# Nanobody binder to succinate-semialdehyde dehydrogenase: interface notes

The target is succinate-semialdehyde dehydrogenase from Pseudomonadota, or possibly one domain of it. The binder is a nanobody, numbered sequentially along the chain shown.

Target sequence: MTNQALQDSELFNTGYLVNGEWRKLSATFDVLNPATGEVVAKVAKAGKKEAEEAIAAAAKAFPAWRAKTAKERSTILYKWFQLIIENKAWLGRLMTTEQGKPLKEAEGEVEYAASFIQWFAEQAKRANGEIIPPANPVHEF

Starting nanobody: QVQLVESGGGLVQVGGSLRLSCVVSGSISSFYIMGWYRQAPGKRREMVADIMSNGLTDYAGSVKGRFTISRDNAKKTSYLQMNNVKPEDTGVYYCRLTSSSSYWGQGTQVTVSS

Predicted starting complex, target first:
Amino acid sequence: MTNQALQDSELFNTGYLVNGEWRKLSATFDVLNPATGEVVAKVAKAGKKEAEEAIAAAAKAFPAWRAKTAKERSTILYKWFQLIIENKAWLGRLMTTEQGKPLKEAEGEVEYAASFIQWFAEQAKRANGEIIPPANPVHEF
Amino acid sequence: QVQLVESGGGLVQVGGSLRLSCVVSGSISSFYIMGWYRQAPGKRREMVADIMSNGLTDYAGSVKGRFTISRDNAKKTSYLQMNNVKPEDTGVYYCRLTSSSSYWGQGTQVTVSS
């Protein structure tokens, strides 16, 4: 996949995300394809100020998130999981382009990352019971 | 290869009931979401119901209280019980499975007649 094909996606963004909005900075840094040496993108060079803005935005959003029911939060999370899986091929190619790792390994990392979101979405069923972590099985009566 | 086969579609009278089934074949993980989507002529495909491996369900507002999704994990099958159907329920119903990949069935036609 060429750099142009990656850049043509609606998922491609070189800014930073705060409060659901992509923002730009004049300060940028280059992301290179390690196999070709080509610049894949010039990405916003976010620093302490931008991190503080993101933290403040998250803190402001948290009361609304907390006030949702467990089922409502789970619904948002499982839809996010489905979107990641739908876009696995693109996300995997982005990783391969930026890091040089094999495409199948990159896709496996996308699946692994998505699996945490799915796991937490499923926790709603266990709000009043034990949760079985991967390493610590529990029994039912 | 993972394959999804829908069945149970057909003609149903307004106010009637119909049960759709979706059988999954192939090798899949133990954690997956099954769902039903539908598409009416000239409209976008829309979510109808989802069910997670732990039994958690979600429904489109237009079908809440009338449709019930369920699953049988041993048979790798999901069901959509459609009760009190309305003309707006007419469309092609697609089974969906999401695990490490997203899979779709070929669709089954449901037609609600007066």
């Amino acid at each position: 996949m060429t750099n142009q094909a990656l850049q043509d996606s609606e998922l491609f963004n070189t800014g930073y995300l705060v409060n659901g909005e992509w923002r730009k900075l004049s300060a940028t840094f280059d992301v290179l394809n390690p196999a070709t040496g080509e610049v894949v993108a010039k990405v916003a060079k976010a620093g302490k100020k931008e991190a503080e803005e993101a933290i403040a935005a998250a803190a402001k959003a948290f009361p609304a998130w907390r006030a949702k029911t467990a089922k409502e939060r789970s619904t948002i999370l499982y839809k996010w999981f489905q979107l990641i899986i739908e876009n696995k091929a693109w996300l995997g190619r982005l990783m391969t382009t930026e890091q040089g790792k094999p495409l199948k390994e990159a896709e496996g990392e996308v699946e692994y990352a998505a699996s945490f979101i799915q796991w937490f979405a499923e926790q709603a069923k266990r709000a009043n019971g034990e949760i079985i972590p991967p390493a610590n099985p529990v029994h039912e009566f | 290869q993972v394959q999804l086969v829908e069945s149970g579609g057909g003609l149903v009278q307004v106010g009637g009931s119909l049960r759709l089934s979706c059988v999954v074949s192939g090798s899949i993980s133990s954690f997956y979401i099954m769902g039903w989507y539908r598409q009416a002529p000239g409209k976008r495909r829309e979510m109808v119901a989802d069910i997670m491996s732990n039994g958690l369900t979600d429904y489109a507002g237009s079908v809440k209280g009338r449709f019930t999704i369920s699953r049988d994990n041993a048979k790798k099958t999901s069901y959509l019980q459609m009760n009190n159907v309305k003309p707006e329920d007419t469309g092609v119903y697609y089974c969906r499975l999401t695990s490490s990949s997203s899979y779709w069935g070929q669709g089954t036609q449901v037609t609600v007649s007066s």

## The helical site

Everything said here about structure and binding comes from computation, and nothing has been measured.

The site is a helical surface on the target. Tyr78, Phe81 and Gln82 form its middle, with Ile85 and Gln118 nearby. Around them lie lysines (71, 79, 88, 125) and acids (Glu86, Glu111, Glu122). In the starting model, the binder's CDR1 places Ile33 on the middle, CDR2 covers Tyr78 and reaches Lys79, and CDR3 runs from Gln82 to Lys88.

Each mutant below is compared with the template, meaning the best design so far. A substitution enters the template only when the text says so.

## CDR1 and CDR3 around Phe81 and Lys88

The first mutant is Tyr32Arg + Ser99Val. In the template, Tyr32 (CDR1) only grazes the target's Gln118, and Ser99 (CDR3) only grazes Phe81 and Ile85. What happens to predicted binding with this pair is that it goes down, by a large margin, and the template stays. The model finds no reliable placement, so no new contacts can be read. The old contacts are too slight to explain the drop, and the two substitutions cannot be separated.

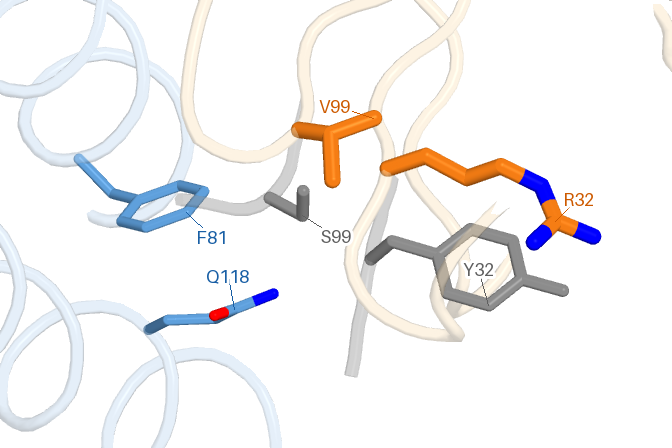
Tyr32Arg + Ser99Val near the target's Phe81 and Gln118, with old side chains gray, new ones orange and target residues blue. These views use one predicted model apiece and draw its polar contacts as dashes; the text goes by what most predictions agree on, which may be fewer bonds.

Ser100Pro changes a CDR3 residue whose backbone hydrogen-bonds to the target's Lys88 and whose side chain rests on Glu111. The variant is annotated as affinity-lowering, with a large predicted loss, and is not kept. Its docked position is unreliable. Proline stiffens the chain, which possibly disturbs the backbone bond to Lys88.

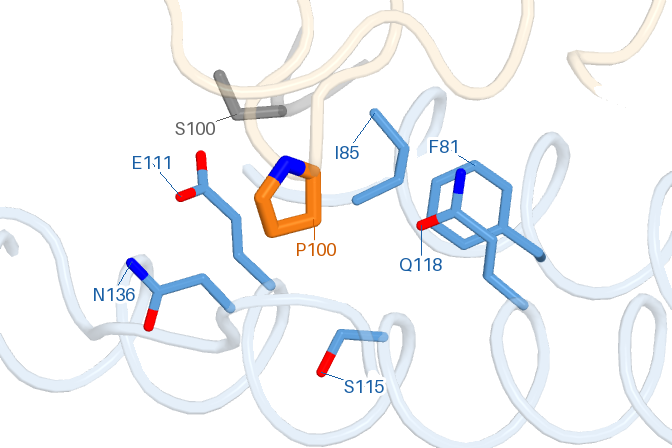
Ser100Pro near the target's Phe81, Ile85, Glu111 and Gln118.

## CDR2 around Tyr78

Met52Gln + Asp58Asn alters two CDR2 positions. Met52 lies against the target's Tyr78, Ala121 and Glu122; Asp58 hydrogen-bonds to Tyr78 and forms a salt bridge with Lys79. This mutant may well bind the target far less tightly than the template, by prediction, so the template is unchanged. No trustworthy pose emerges. Asparagine has no charge to pair with Lys79, a likely part of the loss, though glutamine at 52 may share the blame.

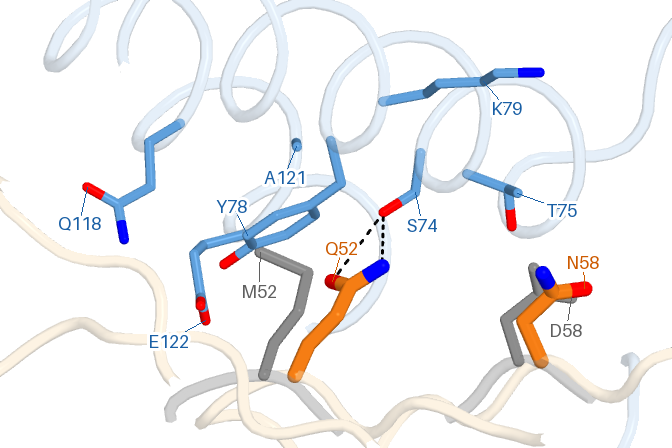
Met52Gln + Asp58Asn near the target's Tyr78, Lys79, Ala121 and Glu122.

Met52Phe returns to the residue that covers Tyr78, Ala121 and Glu122, this time on its own. What happens to predicted binding is that it goes up, and Phe52 joins the template. The new ring sits against the target's Thr75 and Tyr78. Nearby, the binder's Asp50 gains a salt bridge with Lys79, and Ser53 gains a hydrogen bond to Tyr78. An aromatic side chain probably suits a surface centered on a tyrosine.

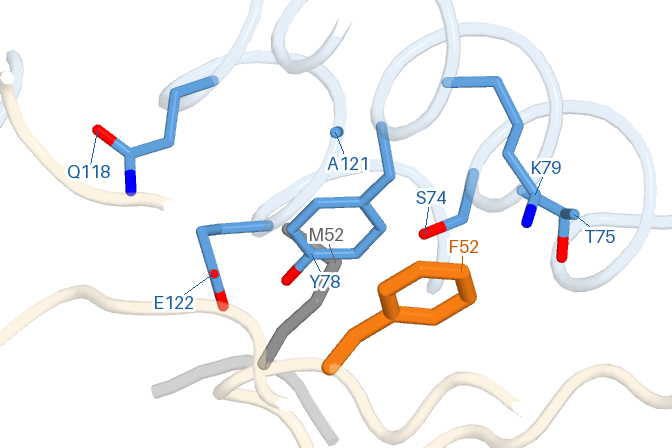
Met52Phe near the target's Thr75, Tyr78, Ala121 and Glu122.

## CDR3 and CDR2 around Lys88 and Lys79

Ser100Thr revisits the CDR3 residue whose backbone bonds to the target's Lys88. The variant is annotated as affinity-preserving: its predicted binding is about the same, and the template keeps serine. Threonine retains the backbone bond and adds contact with Glu111. The side chain is only slightly larger, which is consistent with so small an effect.

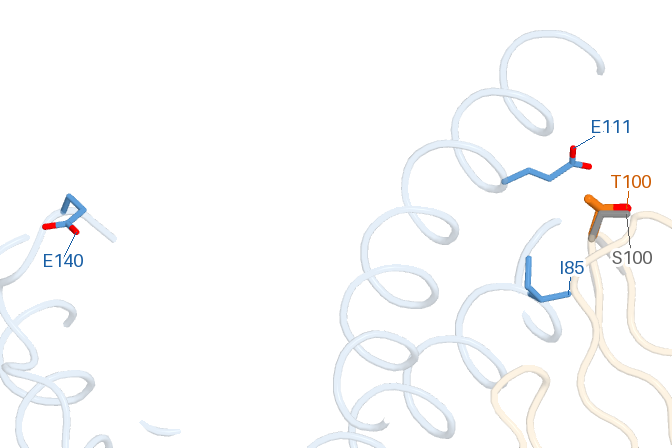
Ser100Thr near the target's Ile85, Glu111 and Glu140.

Ser53Arg + Asp58Gln goes back to CDR2. Ser53 hydrogen-bonds to the target's Tyr78 and Glu122, while Asp58 touches Thr75 and holds a salt bridge with Lys79. The double mutant may well bind much less tightly than the template, according to the prediction, and is dropped. No new contacts can be trusted. Glutamine is neutral and cannot replace the salt bridge, but the much bulkier arginine could matter as well.

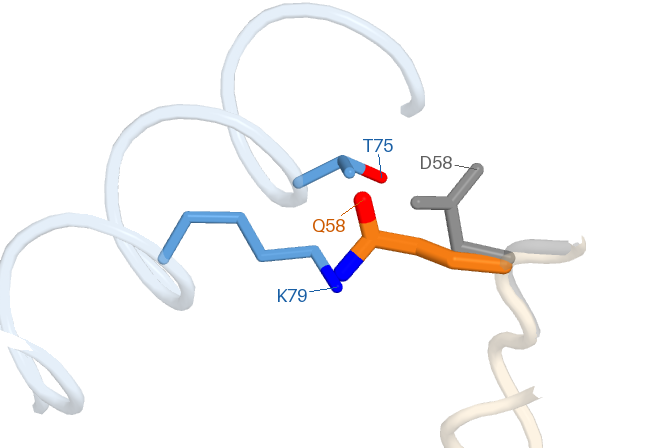
Asp58Gln near the target's Thr75 and Lys79, with the variant laid onto the earlier design's pose.

Ser101Gly removes a CDR3 side chain that hydrogen-bonds to the target's Lys88. What happens to predicted binding is that it goes up, and Gly101 enters the template. Glycine only brushes Ile85 and Lys88. Elsewhere, the binder's Tyr32 now covers Phe81 and Gln118 and Phe52 reaches Lys79, while Ile33 leaves Phe81. The gain may come from these neighbors, since position 101 itself loses contact.

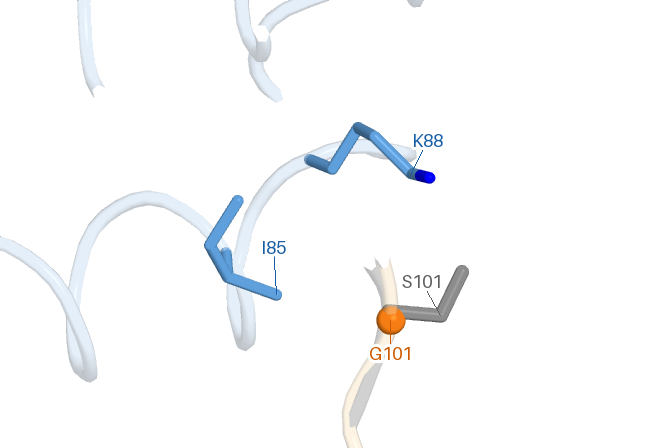
Ser101Gly near the target's Ile85 and Lys88.

## CDR3 at Glu86 and CDR2 along Lys71

Arg96Phe replaces a CDR3 residue that lies on the target's Gln82, hydrogen-bonds to it, and forms a salt bridge with Glu86. The variant is annotated as affinity-lowering; the predicted loss is large, and the template keeps arginine. The complex is not modeled with confidence. Phenylalanine has no charge to offer Glu86, which probably accounts for at least part of the result.

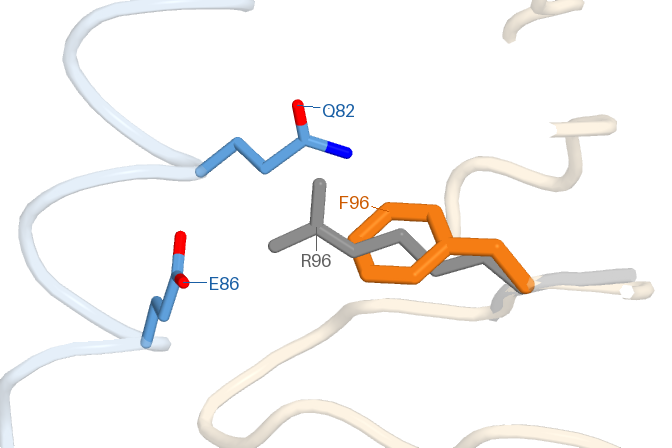
Arg96Phe near the target's Gln82 and Glu86, with the variant laid onto the earlier design's pose.

Phe52Leu + Ser100Thr changes the ring that contacts the target's Thr75, Tyr78 and Lys79, together with the serine whose backbone bonds to Lys88. This pair may well bind far less tightly than the template, by prediction, and neither substitution is kept. The pose is too uncertain to show contacts. Ser100Thr is nearly neutral in an earlier template, so losing the aromatic ring is the likelier cause, though the pair leaves this unproven.

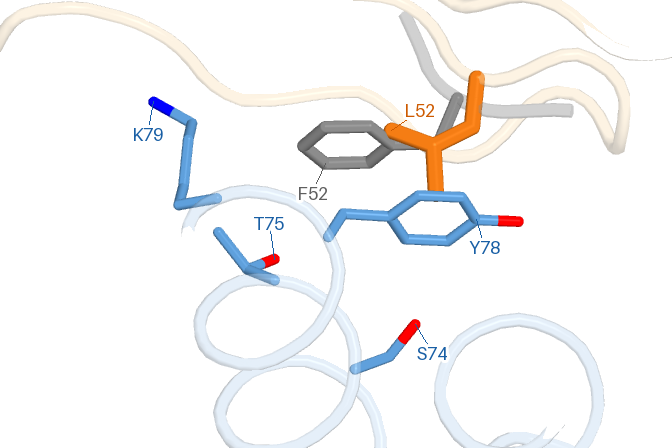
Phe52Leu near the target's Ser74, Thr75, Tyr78 and Lys79, with the variant laid onto the earlier design's pose.

Leu56Trp + Gly101Asp joins a CDR2 change to a CDR3 change. Leu56 rests on the target's Lys71 and Lys125; Gly101 merely brushes Ile85 and Lys88. What happens to predicted binding is that it goes up, and both substitutions enter the template. Trp56 spreads over Ala70, Lys71, Ser74, Ala124 and Lys125, while Asp101 forms a salt bridge with Lys88. Greater size and a matching charge are both plausible reasons, but their shares are unknown.

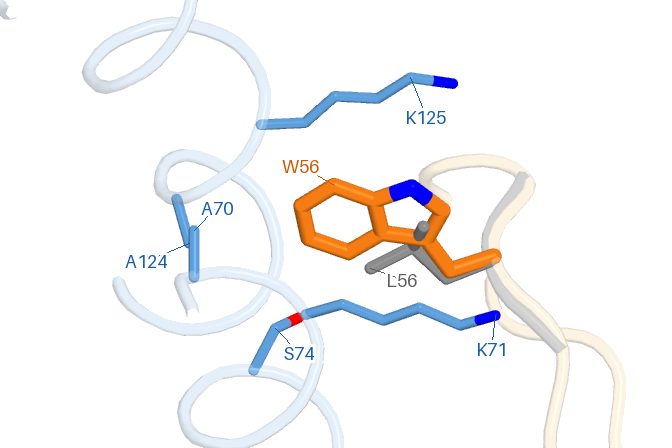
Leu56Trp near the target's Ala70, Lys71, Ser74, Ala124 and Lys125.

## CDR1 beside Phe81 and Gln118

Tyr32Asn + Trp56Asp alters the CDR1 tyrosine on the target's Phe81 and Gln118, and the CDR2 tryptophan that spans Ala70 to Lys125. The variant is annotated as affinity-lowering, with a large predicted drop, and the template stands. Asn32 hardly meets Gln118. Asp56 gains a salt bridge with Lys125, but the binder's Asn54 loses its contacts with Ser74 and Tyr78. One new charge pair apparently does not repay two lost aromatic surfaces.

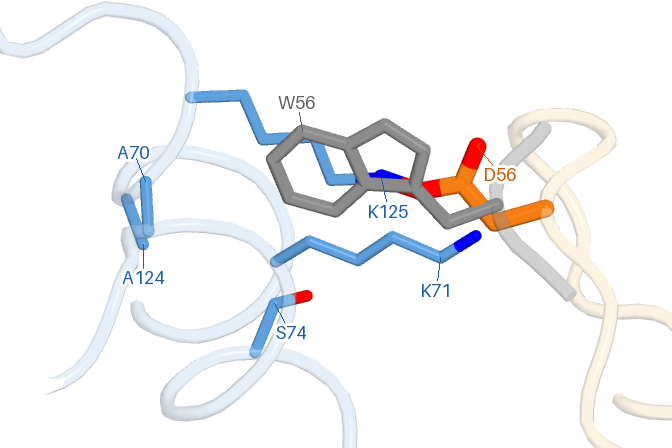
Trp56Asp near the target's Ala70, Lys71, Ser74, Ala124 and Lys125.

Tyr32His tests the CDR1 position alone, again replacing the ring on the target's Phe81 and Gln118. Taken alone, it may well bind less tightly than the template; the predicted loss is plain rather than large, and tyrosine stays. His32 leaves Phe81 and only skims Gln118. The binder's Phe31 moves onto Gln118 and Glu122, while Asn54 loses a bond to the backbone of Ala121. Histidine's smaller, more polar ring probably covers Phe81 less well.

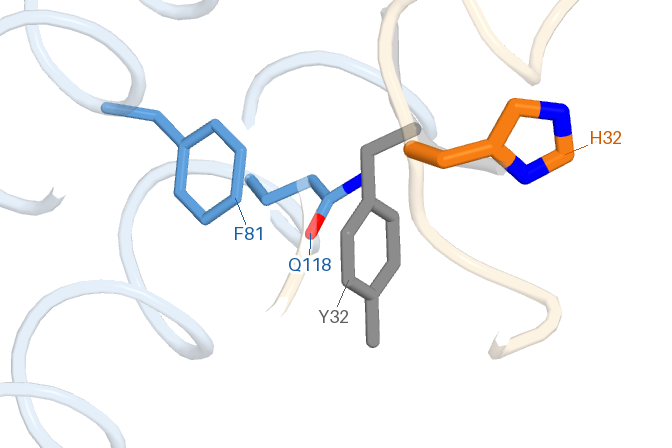
Tyr32His near the target's Phe81 and Gln118.

Ile33Thr changes the neighboring CDR1 residue, which lies on the target's Tyr78 and Gln82. What happens to predicted binding is that it goes down, by a large margin, and isoleucine remains. Thr33 has only marginal contact with the same two residues. The binder's Tyr32 also loses Phe81 and Gln118, and Asn54 loses its bond to Ser74. Threonine is smaller and more polar, so it likely fills this greasy spot poorly.

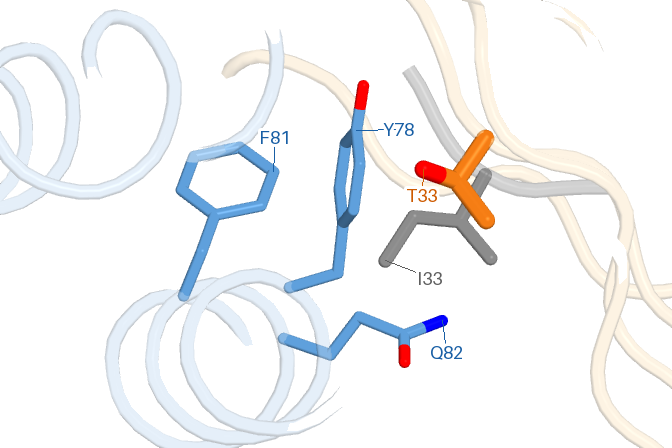
Ile33Thr near the target's Tyr78, Phe81 and Gln82.

## CDR2 from Tyr78 to Lys125

Phe52Pro + Trp56Leu replaces both CDR2 aromatics: Phe52 on the target's Thr75, Tyr78 and Lys79, and Trp56 on the stretch from Ala70 to Lys125. The variant is annotated as affinity-lowering, again with a large predicted loss, and the template is unchanged. Pro52 keeps only Tyr78, and Leu56 only Lys71 and Lys125. The binder's Tyr32 also comes away from Phe81 and Gln118. Reduced aromatic coverage is the likely reason, with the two contributions inseparable.

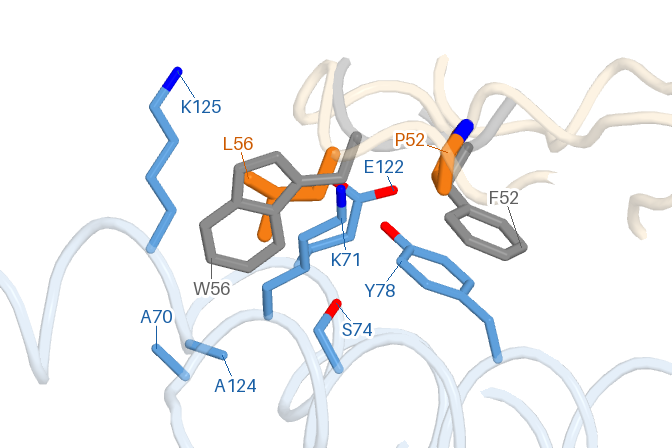
Trp56Leu + Phe52Pro near the target's Lys71, Ser74, Tyr78, Ala124 and Lys125.

Asn54Ser + Asp58Glu affects two polar CDR2 residues. The side chain of Asn54 bonds to the target's Ser74 and to the backbone of Ala121, while its own backbone bonds to Tyr78 and Lys125. Asp58 touches Thr75 and pairs with Lys79. This mutant may well bind far less tightly than the template, by prediction, and is not adopted. Ser54 keeps the backbone bonds but loses the side-chain ones. Glu58 keeps its charge yet loses the salt bridge, perhaps because its side chain is longer.

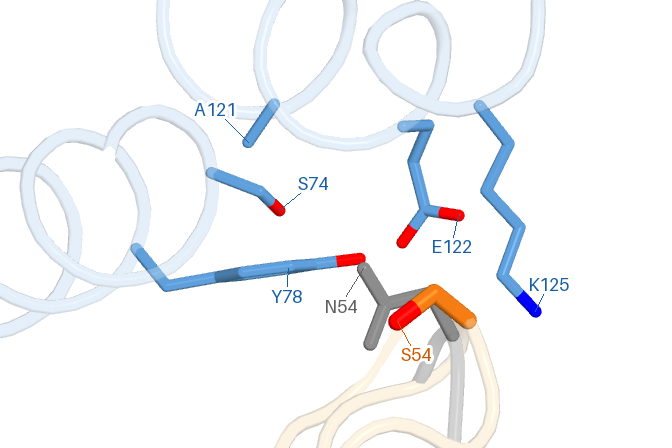
Asn54Ser near the target's Ser74, Tyr78, Ala121, Glu122 and Lys125.

## The final design

The last template is the overall best. It carries Met52Phe, Leu56Trp and Ser101Asp relative to the start, and its predicted binding is far better.

Final nanobody: QVQLVESGGGLVQVGGSLRLSCVVSGSISSFYIMGWYRQAPGKRREMVADIFSNGWTDYAGSVKGRFTISRDNAKKTSYLQMNNVKPEDTGVYYCRLTSSDSYWGQGTQVTVSS

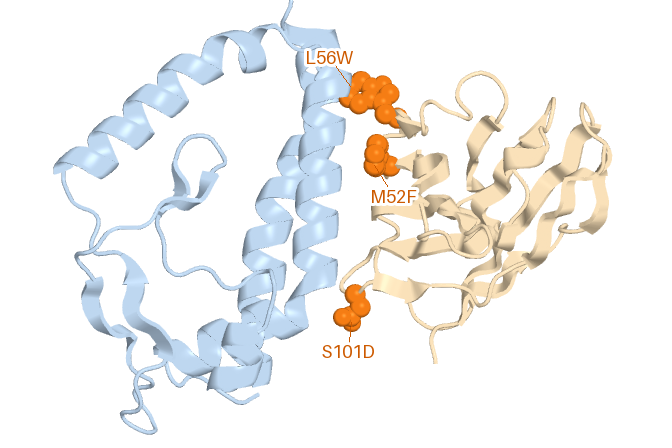
The whole final complex, target pale blue and binder pale orange, with the side chains that differ from the start as orange spheres.

## What this target wants from a binder

The predictions favor an aromatic and greasy core. Position 52 wants phenylalanine over Tyr78, and position 32 wants tyrosine over Phe81 and Gln118. Position 33 wants isoleucine, not a smaller polar residue. A broad tryptophan at 56 looks useful along Lys71 and Lys125, although it is never tested alone.

Around that core, charges should match. Arg96 faces Glu86, and Asp58 faces Lys79; every replacement of Asp58 fares badly, but always alongside another change. Asp101 opposite Lys88 is promising, with its share of the gain unresolved. Asn54 appears to matter through its side-chain bonds, with similar doubt.

At position 100, the backbone bond to Lys88 seems to count most: threonine is tolerated, proline is not. The predictions advise against neutral residues where a salt bridge exists, and against trading aromatic cover for a single new charge.